Reshaping a nanobody against a Tistrella DUF2442 protein

The surface this nanobody covers on the DUF2442 domain-containing protein from Tistrella is chemically mixed. It takes in a largely nonpolar loop near the N-terminus, an exposed strand with acidic side chains nearby, and helices where arginines sit among hydrophobic residues.

Target sequence: MVMGAPLPRLAEAEPLDGRRVRLLWMSGETAIVDLAPILASRRIYAPLLGNEALFRGLRIAEWGNAIQWDGDLEISAVWLHRAQCMSCN

Starting nanobody: EVQLVESGGGLVQPGGSLRLSCAASGFTFDDYSVGWFRQAPGQEREFVALIDDLGIMTDYSDSAKGRFTISRDNAKNTVYLQMNSLKPEDTGVYFCAAIDKFRNLYYIERYEYWGQGTQVTVSS

The predicted pose of the binder on its target:
Amino acid sequence: MVMGAPLPRLAEAEPLDGRRVRLLWMSGETAIVDLAPILASRRIYAPLLGNEALFRGLRIAEWGNAIQWDGDLEISAVWLHRAQCMSCN
Amino acid sequence: EVQLVESGGGLVQPGGSLRLSCAASGFTFDDYSVGWFRQAPGQEREFVALIDDLGIMTDYSDSAKGRFTISRDNAKNTVYLQMNSLKPEDTGVYFCAAIDKFRNLYYIERYEYWGQGTQVTVSS
């Protein structure tokens, strides 16, 4: 019996005001996630908090496995999925 | 010093089973996802299975689905690969590798730490 869930995959991601994103998953589900807590959790993400233009340049990775920004910055779809499910942790 | 050490490889007949282990030390294991990769002589390393940092989400190559199961025990800093219904084409060196939990797990070049590998040979 397999205990693990399949990795989630994004179809689309759209930056909203602040540091929020609208996500469309390959499953068809949609969600709005505030990324500010994730961006504040690691020093490497500080440019995304301080530079709105950089943040708004987000794109999904090939296969929908992450959101990416210029400067080799990314957040995996696994963590985005967790962020929209506050009780999953 | 960072180490990933694979064990549990060996020689097995087709249809047999093996359980591989990957023991980690020298880094914060809970901040990393882990993948298993394999390489036959003269071939590129290929993805086999991956598991997220919490052990909740997994993925498998098409050849591994239904036969292999990846799991992890963060208390023991160890990842496992249960391999059932082994076939001669599963023969190769199996590597575990660790990648930062925030990075895209499908990009092999993003895996930061690699083990030395354990040999799996499936032959009649």
């Amino acid at each position: 019996m397999v205990m693990g869930a399949p990795l989630p995959r994004l179809a689309e991601a759209e930056p909203l005001d602040g540091r929020r994103v609208r996500l469309l998953w390959m499953s068809g589900e949609t969600a709005i996630v505030d990324l500010a807590p994730i961006l504040a959790s690691r020093r490497i993400y500080a440019p995304l908090l301080g530079n709105e233009a950089l943040f708004r340049g987000l794109r999904i990775a090939e296969w929908g496995n992450a959101i990416q920004w210029d400067g080799d910055l990314e957040i995996s779809a696994v963590w985005l999925h967790r962020a929209q499910c506050m009780s999953c942790n | 010093e960072v180490q990933l050490v694979e064990s549990g490889g060996g020689l097995v007949q087709p249809g047999g089973s093996l359980r591989l282990s990957c023991a980690a030390s020298g880094f914060t294991f809970d901040d990393y996802s882990v993948g298993w990769f394999r390489q036959a002589p003269g071939q590129e390393r290929e993805f086999v299975a991956l598991i997220d940092d919490l052990g909740i989400m997994t993925d498998y190559s098409d050849s591994a689905k239904g036969r292999f199961t990846i799991s992890r025990d963060n208390a023991k800093n160890t990842v496992y690969l249960q391999m059932n219904s082994l076939k001669p084409e599963d023969t190769g060196v199996y590597f575990c590798a660790a990648i930062d939990k925030f990075r895209n797990l499908y990009y092999i070049e993003r895996y930061e730490y690699w083990g030395q590998g354990t040999q799996v040979t499936v032959s009649s």

The binder's CDR2 loop lies along target A5 to P8 and reaches the helix carrying V78 and R82. Its CDR3 loop meets target R42, W79 and the strand from E74 to S76. All structures here, and all gains, losses and neutral effects, are computed estimates rather than measurements. Each round alters the best design so far, called the reference, and every change is in the binder.

Q: Binder D100, in CDR3, forms a salt bridge with target R42. What does D100Y do?

A: It is predicted to weaken binding, and the starting design remains the reference. The variant cannot be placed reliably on the target, so its contacts are unknown. Losing the negative charge opposite the arginine is a likely cause.

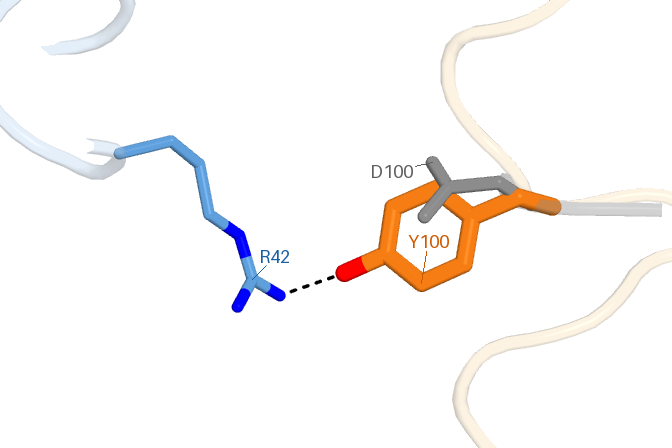
D100Y beside target R42, with the old side chain in gray, the new one in orange and the target in blue. Each close-up shows one of several predicted models, with close polar atoms joined by dashes; the text follows the consensus of the predictions, so the two can differ.

Q: In CDR2, binder D59 rests against target L7. How does D59M fare?

A: This change is predicted to strengthen binding and joins the reference. Methionine touches the same leucine and may suit a nonpolar neighbor better. That explanation is tentative, since binder L50, D52 and M57 lose touch with target L7, V78 and H81, respectively.

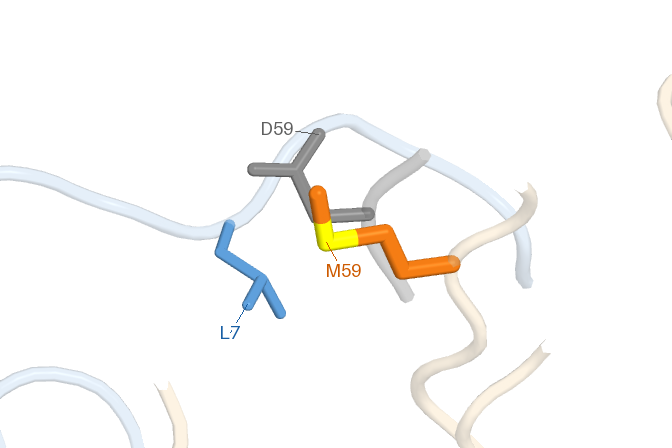
D59M next to target L7.

Q: Binder D52, also in CDR2, pairs with target R82. What follows from reversing its charge with D52R?

A: The reversal is predicted to weaken binding sharply and is dropped. No dependable model of the complex emerges, but a long, positive side chain would plausibly both crowd the site and repel target R82.

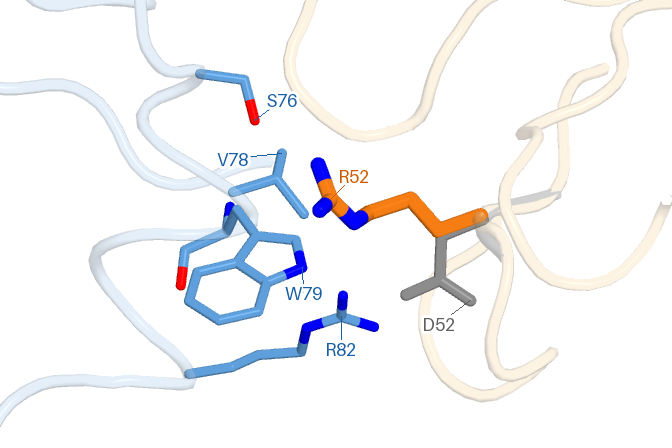
D52R laid onto the earlier design's pose, with target S76, V78, W79 and R82.

Q: Binder M57 in CDR2 touches target L7, P8 and V78. Binder F102 in CDR3 sits against target I38, R42 and W79, with a backbone hydrogen bond to S76. What about M57F+F102L?

A: Together they are predicted to strengthen binding, and both carry forward. The new F57 meets target P8, V78 and R82, while binder L102 keeps its predecessor's contacts and also reaches target Y45. Either side chain may fit its hydrophobic patch better, but this round cannot separate them.

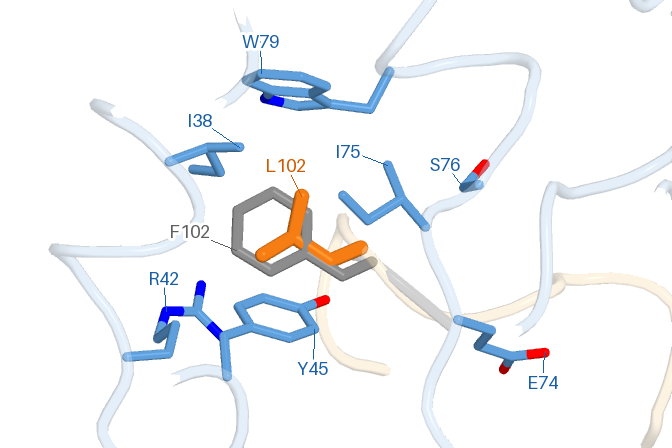
F102L among target I38, R42, Y45, S76 and W79.

Q: Binder R103 in CDR3 makes salt bridges with target D72 and E74. What happens with R103S?

A: Serine is predicted to weaken binding, so arginine stays. The short side chain only grazes target E74 and S76, and the salt bridges are gone. This acidic patch appears to favor a positive charge with some reach.

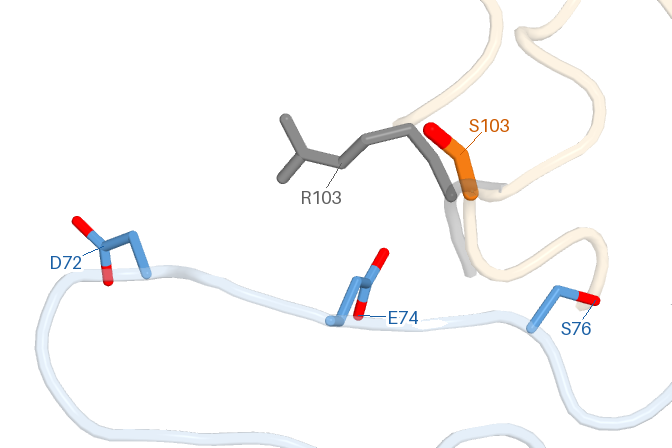
R103S with target D72, E74 and S76.

Q: Binder D53 in CDR2 is another salt-bridge partner of target R82. How does D53P compare?

A: It is predicted to weaken binding and is set aside. Proline makes no consistent target contact. Binder I56 and T58 gain backbone hydrogen bonds to target A5, and binder L50 regains target L7, but binder L102 loses target I38. The missing charge pair probably matters, and proline may also constrain the loop.

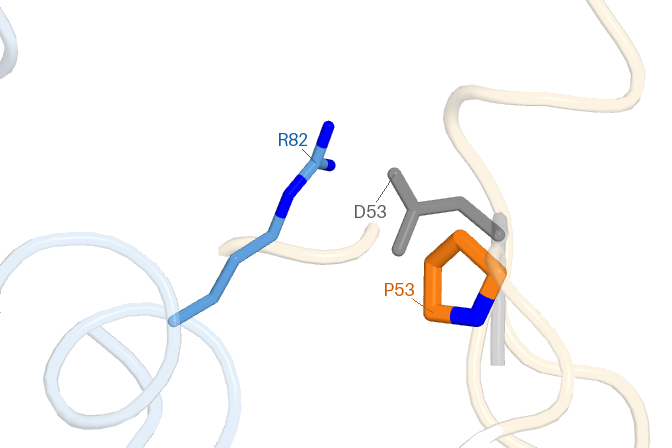
D53P near target R82.

Q: In CDR3, binder N104 lies against target N65 and A66 and has a backbone hydrogen bond with E74. What is the effect of N104H?

A: Histidine is predicted to weaken binding greatly, leaving the reference as it is. The modelled complex is too uncertain to read contacts from. One possibility is that the ring does not fit where the smaller amide approaches the target's strands.

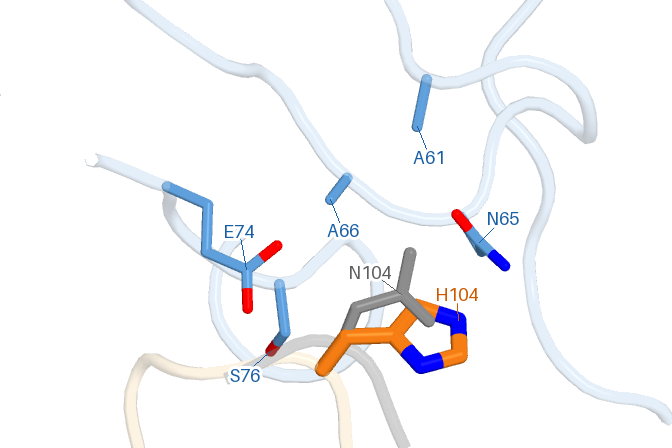
N104H with target A61, N65, A66, E74 and S76.

Q: Binder L102 sits among target I38, R42, Y45 and W79, its backbone bonded to S76. Where does L102Y lead?

A: The change is predicted to weaken binding, and leucine is retained. Tyrosine keeps the same partners, while binder D31 gains a salt bridge to target R42 and binder I108 touches target M1. These contacts do not explain the loss, though a bulky ring with a polar tip may fit less comfortably.

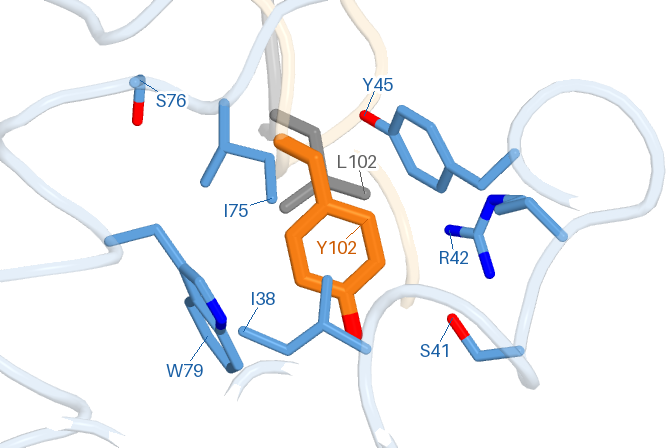
L102Y surrounded by target I38, S41, R42, Y45 and W79.

Q: Binder L54 in CDR2 leans on target R82. What does L54Y bring?

A: Tyrosine here is predicted to strengthen binding and becomes part of the reference. It contacts the same arginine. Aromatic rings often lie favorably against arginine's flat, charged end, which could account for the gain.

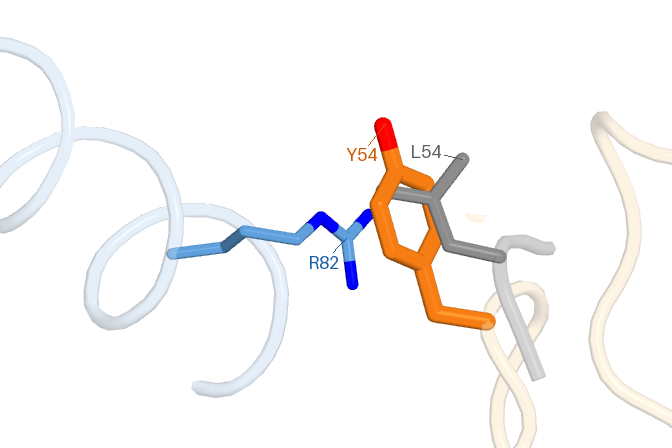
L54Y alongside target R82.

Q: With binder Y54 now against target R82, what does Y54D do?

A: Aspartate is predicted to weaken binding, so tyrosine stays. A salt bridge to target R82 does form, but the nanobody shifts and its D52 loses contact with target V78. With binder D52 and D53 already supplying charge, a broad packing surface may be worth more than another acid.

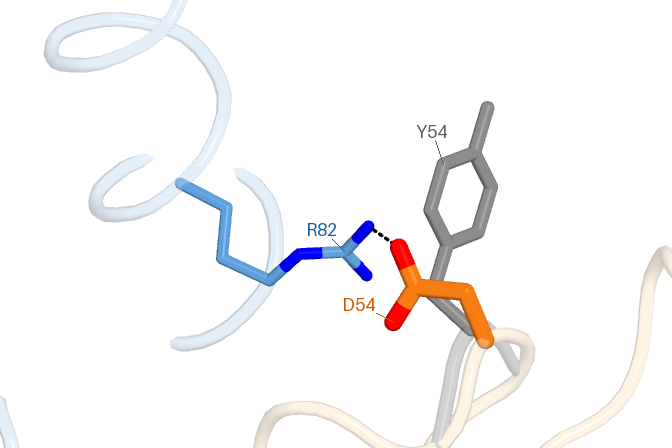
Y54D and target R82, with the old binder laid onto the new pose.

Q: Binder D52 touches target V78 and pairs with R82, while binder K101 in CDR3 rests on target W79. How does D52M+K101L turn out?

A: The pair is predicted to weaken binding severely, and neither is kept. Both new side chains touch target W79, and methionine retains V78, but the bridge to R82 disappears. Binder F57 also loses target L7 and P8, and binder R103 its bridge to target D72, although binder Y106 picks up target M1 and M3. The lost acid is a reasonable suspect, but K101L may contribute.

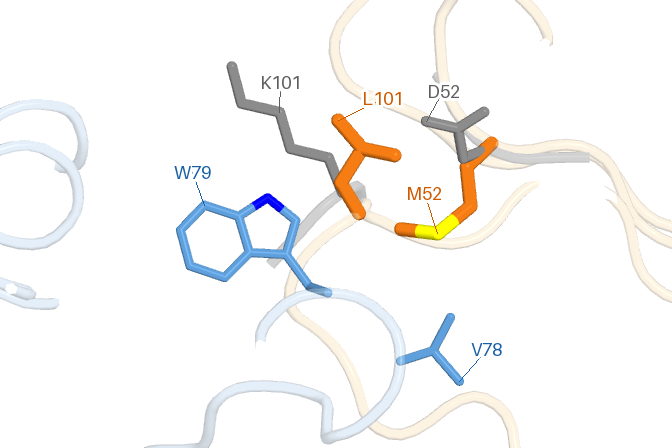
D52M+K101L by target V78 and W79, with the old binder laid onto the new pose.

Q: In the current reference, binder F57 spans target A5, L7, P8, V78 and H81. What comes of F57L?

A: Leucine is predicted to weaken binding and is not adopted. It reaches only target L7 and V78, and binder D52 loses its hold on that valine. The larger ring seems better able to fill the space between the target's N-terminal loop and helix.

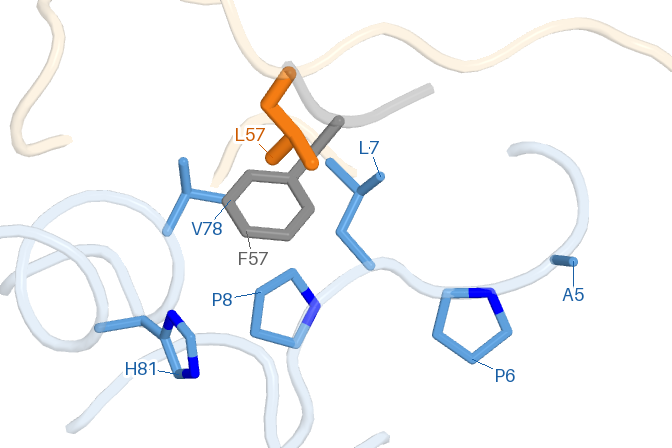
F57L with target A5, L7, P8, V78 and H81.

Q: Binder Y106 in CDR3 contacts target W63 and N65. What happens with Y106K?

A: This one is predicted to strengthen binding, giving a new reference. Lysine keeps both partners and adds target L7. Binder L105 also reaches that leucine, and binder R103 settles against target E74. No salt bridge appears for the lysine, so its flexibility may matter more than its charge.

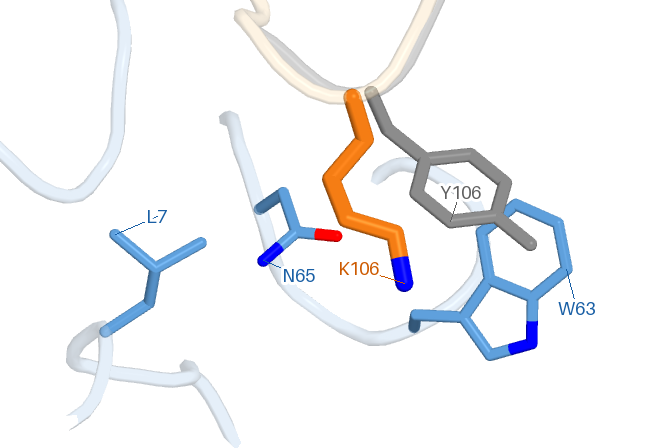
Y106K among target L7, W63 and N65.

Q: Binder T58 in CDR2 touches target G4 and bonds backbone to backbone with A5, and binder K101 still rests on target W79. What about T58A+K101P?

A: The combination is predicted to weaken binding by a wide margin and is discarded. Alanine preserves threonine's contacts. Proline trades target W79 for a backbone hydrogen bond to S76, and binder L105 loses target L7. Proline may distort CDR3, but neither change is tested alone.

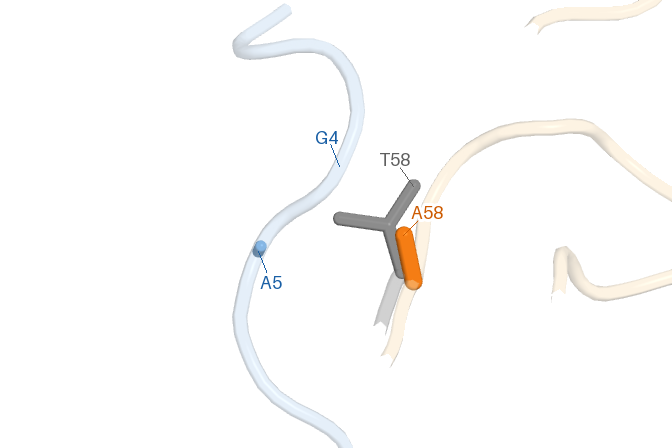
T58A beside target G4 and A5.

Q: Binder M59 lies against target L7. What does M59D, restoring the starting residue, do?

A: The return is predicted to strengthen binding and enters the reference. Aspartate still touches target L7, while binder K106 loses target W63. The contacts do not explain why opposite changes are each favored in turn. The preference may depend on the intervening changes, or reflect uncertainty in the predictions.

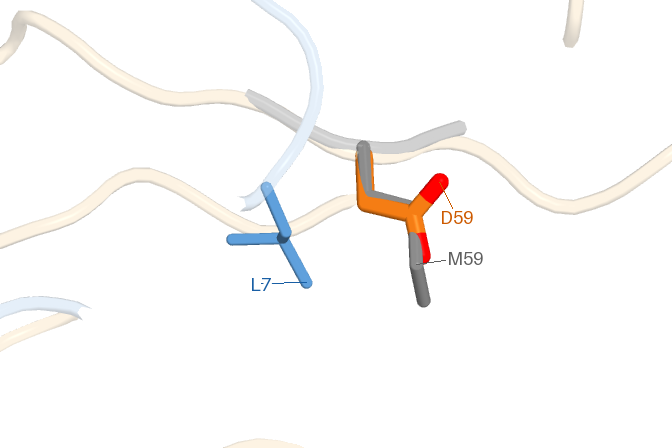
M59D next to target L7.

Q: Binder D52 still touches target V78 and pairs with R82. How does D52W fare?

A: Tryptophan is predicted to weaken binding heavily, so aspartate remains. The ring contacts target V78, W79 and R82 but cannot form the salt bridge. Binder K101 gains a backbone hydrogen bond to target S76, yet binder Y54 and K106 lose target R82 and L7, respectively. Added bulk apparently cannot replace a small, well-placed acid.

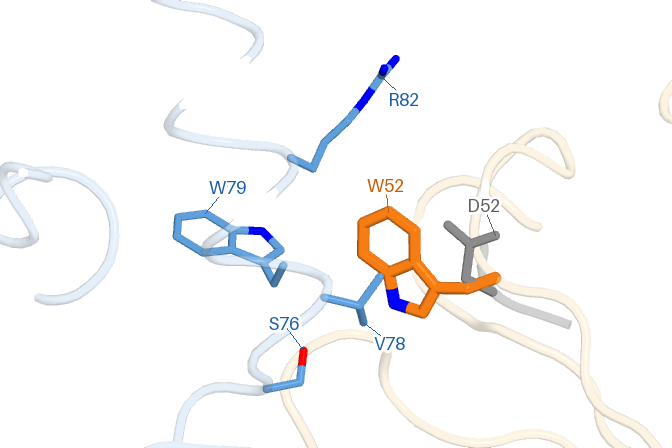
D52W with target S76, V78, W79 and R82.

The best design overall carries L54Y+M57F+F102L+Y106K, with position 59 back at aspartate. It is predicted to bind far more strongly than the starting nanobody, and its interface is modelled with confidence.

Final nanobody: EVQLVESGGGLVQPGGSLRLSCAASGFTFDDYSVGWFRQAPGQEREFVALIDDYGIFTDYSDSAKGRFTISRDNAKNTVYLQMNSLKPEDTGVYFCAAIDKLRNLKYIERYEYWGQGTQVTVSS

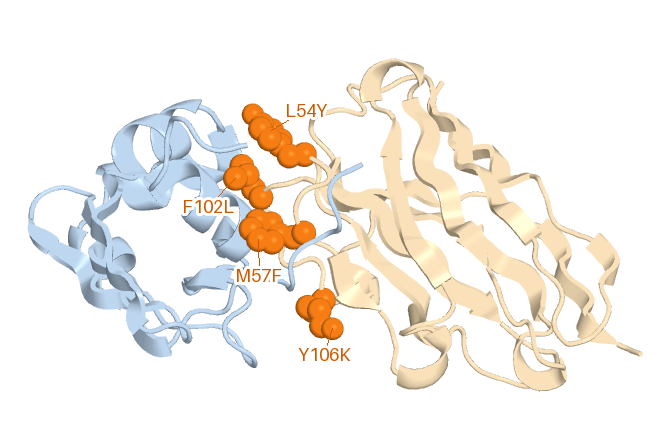
The whole final complex, with the target in pale blue, the binder in pale orange and side chains that differ from the start as orange spheres.

In CDR2, the predictions favor surrounding target R82 with acids at binder positions 52 and 53 and a tyrosine at 54. They prefer phenylalanine to leucine at 57, between target L7, P8 and V78, while the neighboring binder backbone bonds to target A5. Binder position 59 shows no consistent preference.

In CDR3, they favor an acid at 100 facing target R42, leucine over tyrosine at 102 beside target I38 and W79, and arginine at 103 for target D72 and E74. A compact asparagine at binder position 104 and a flexible lysine at 106 complete the pattern. The changes to avoid are those that remove the existing salt bridges, above all at binder position 52, or put histidine at 104. Extra hydrophobic contact is not predicted to make up for a lost charge pair.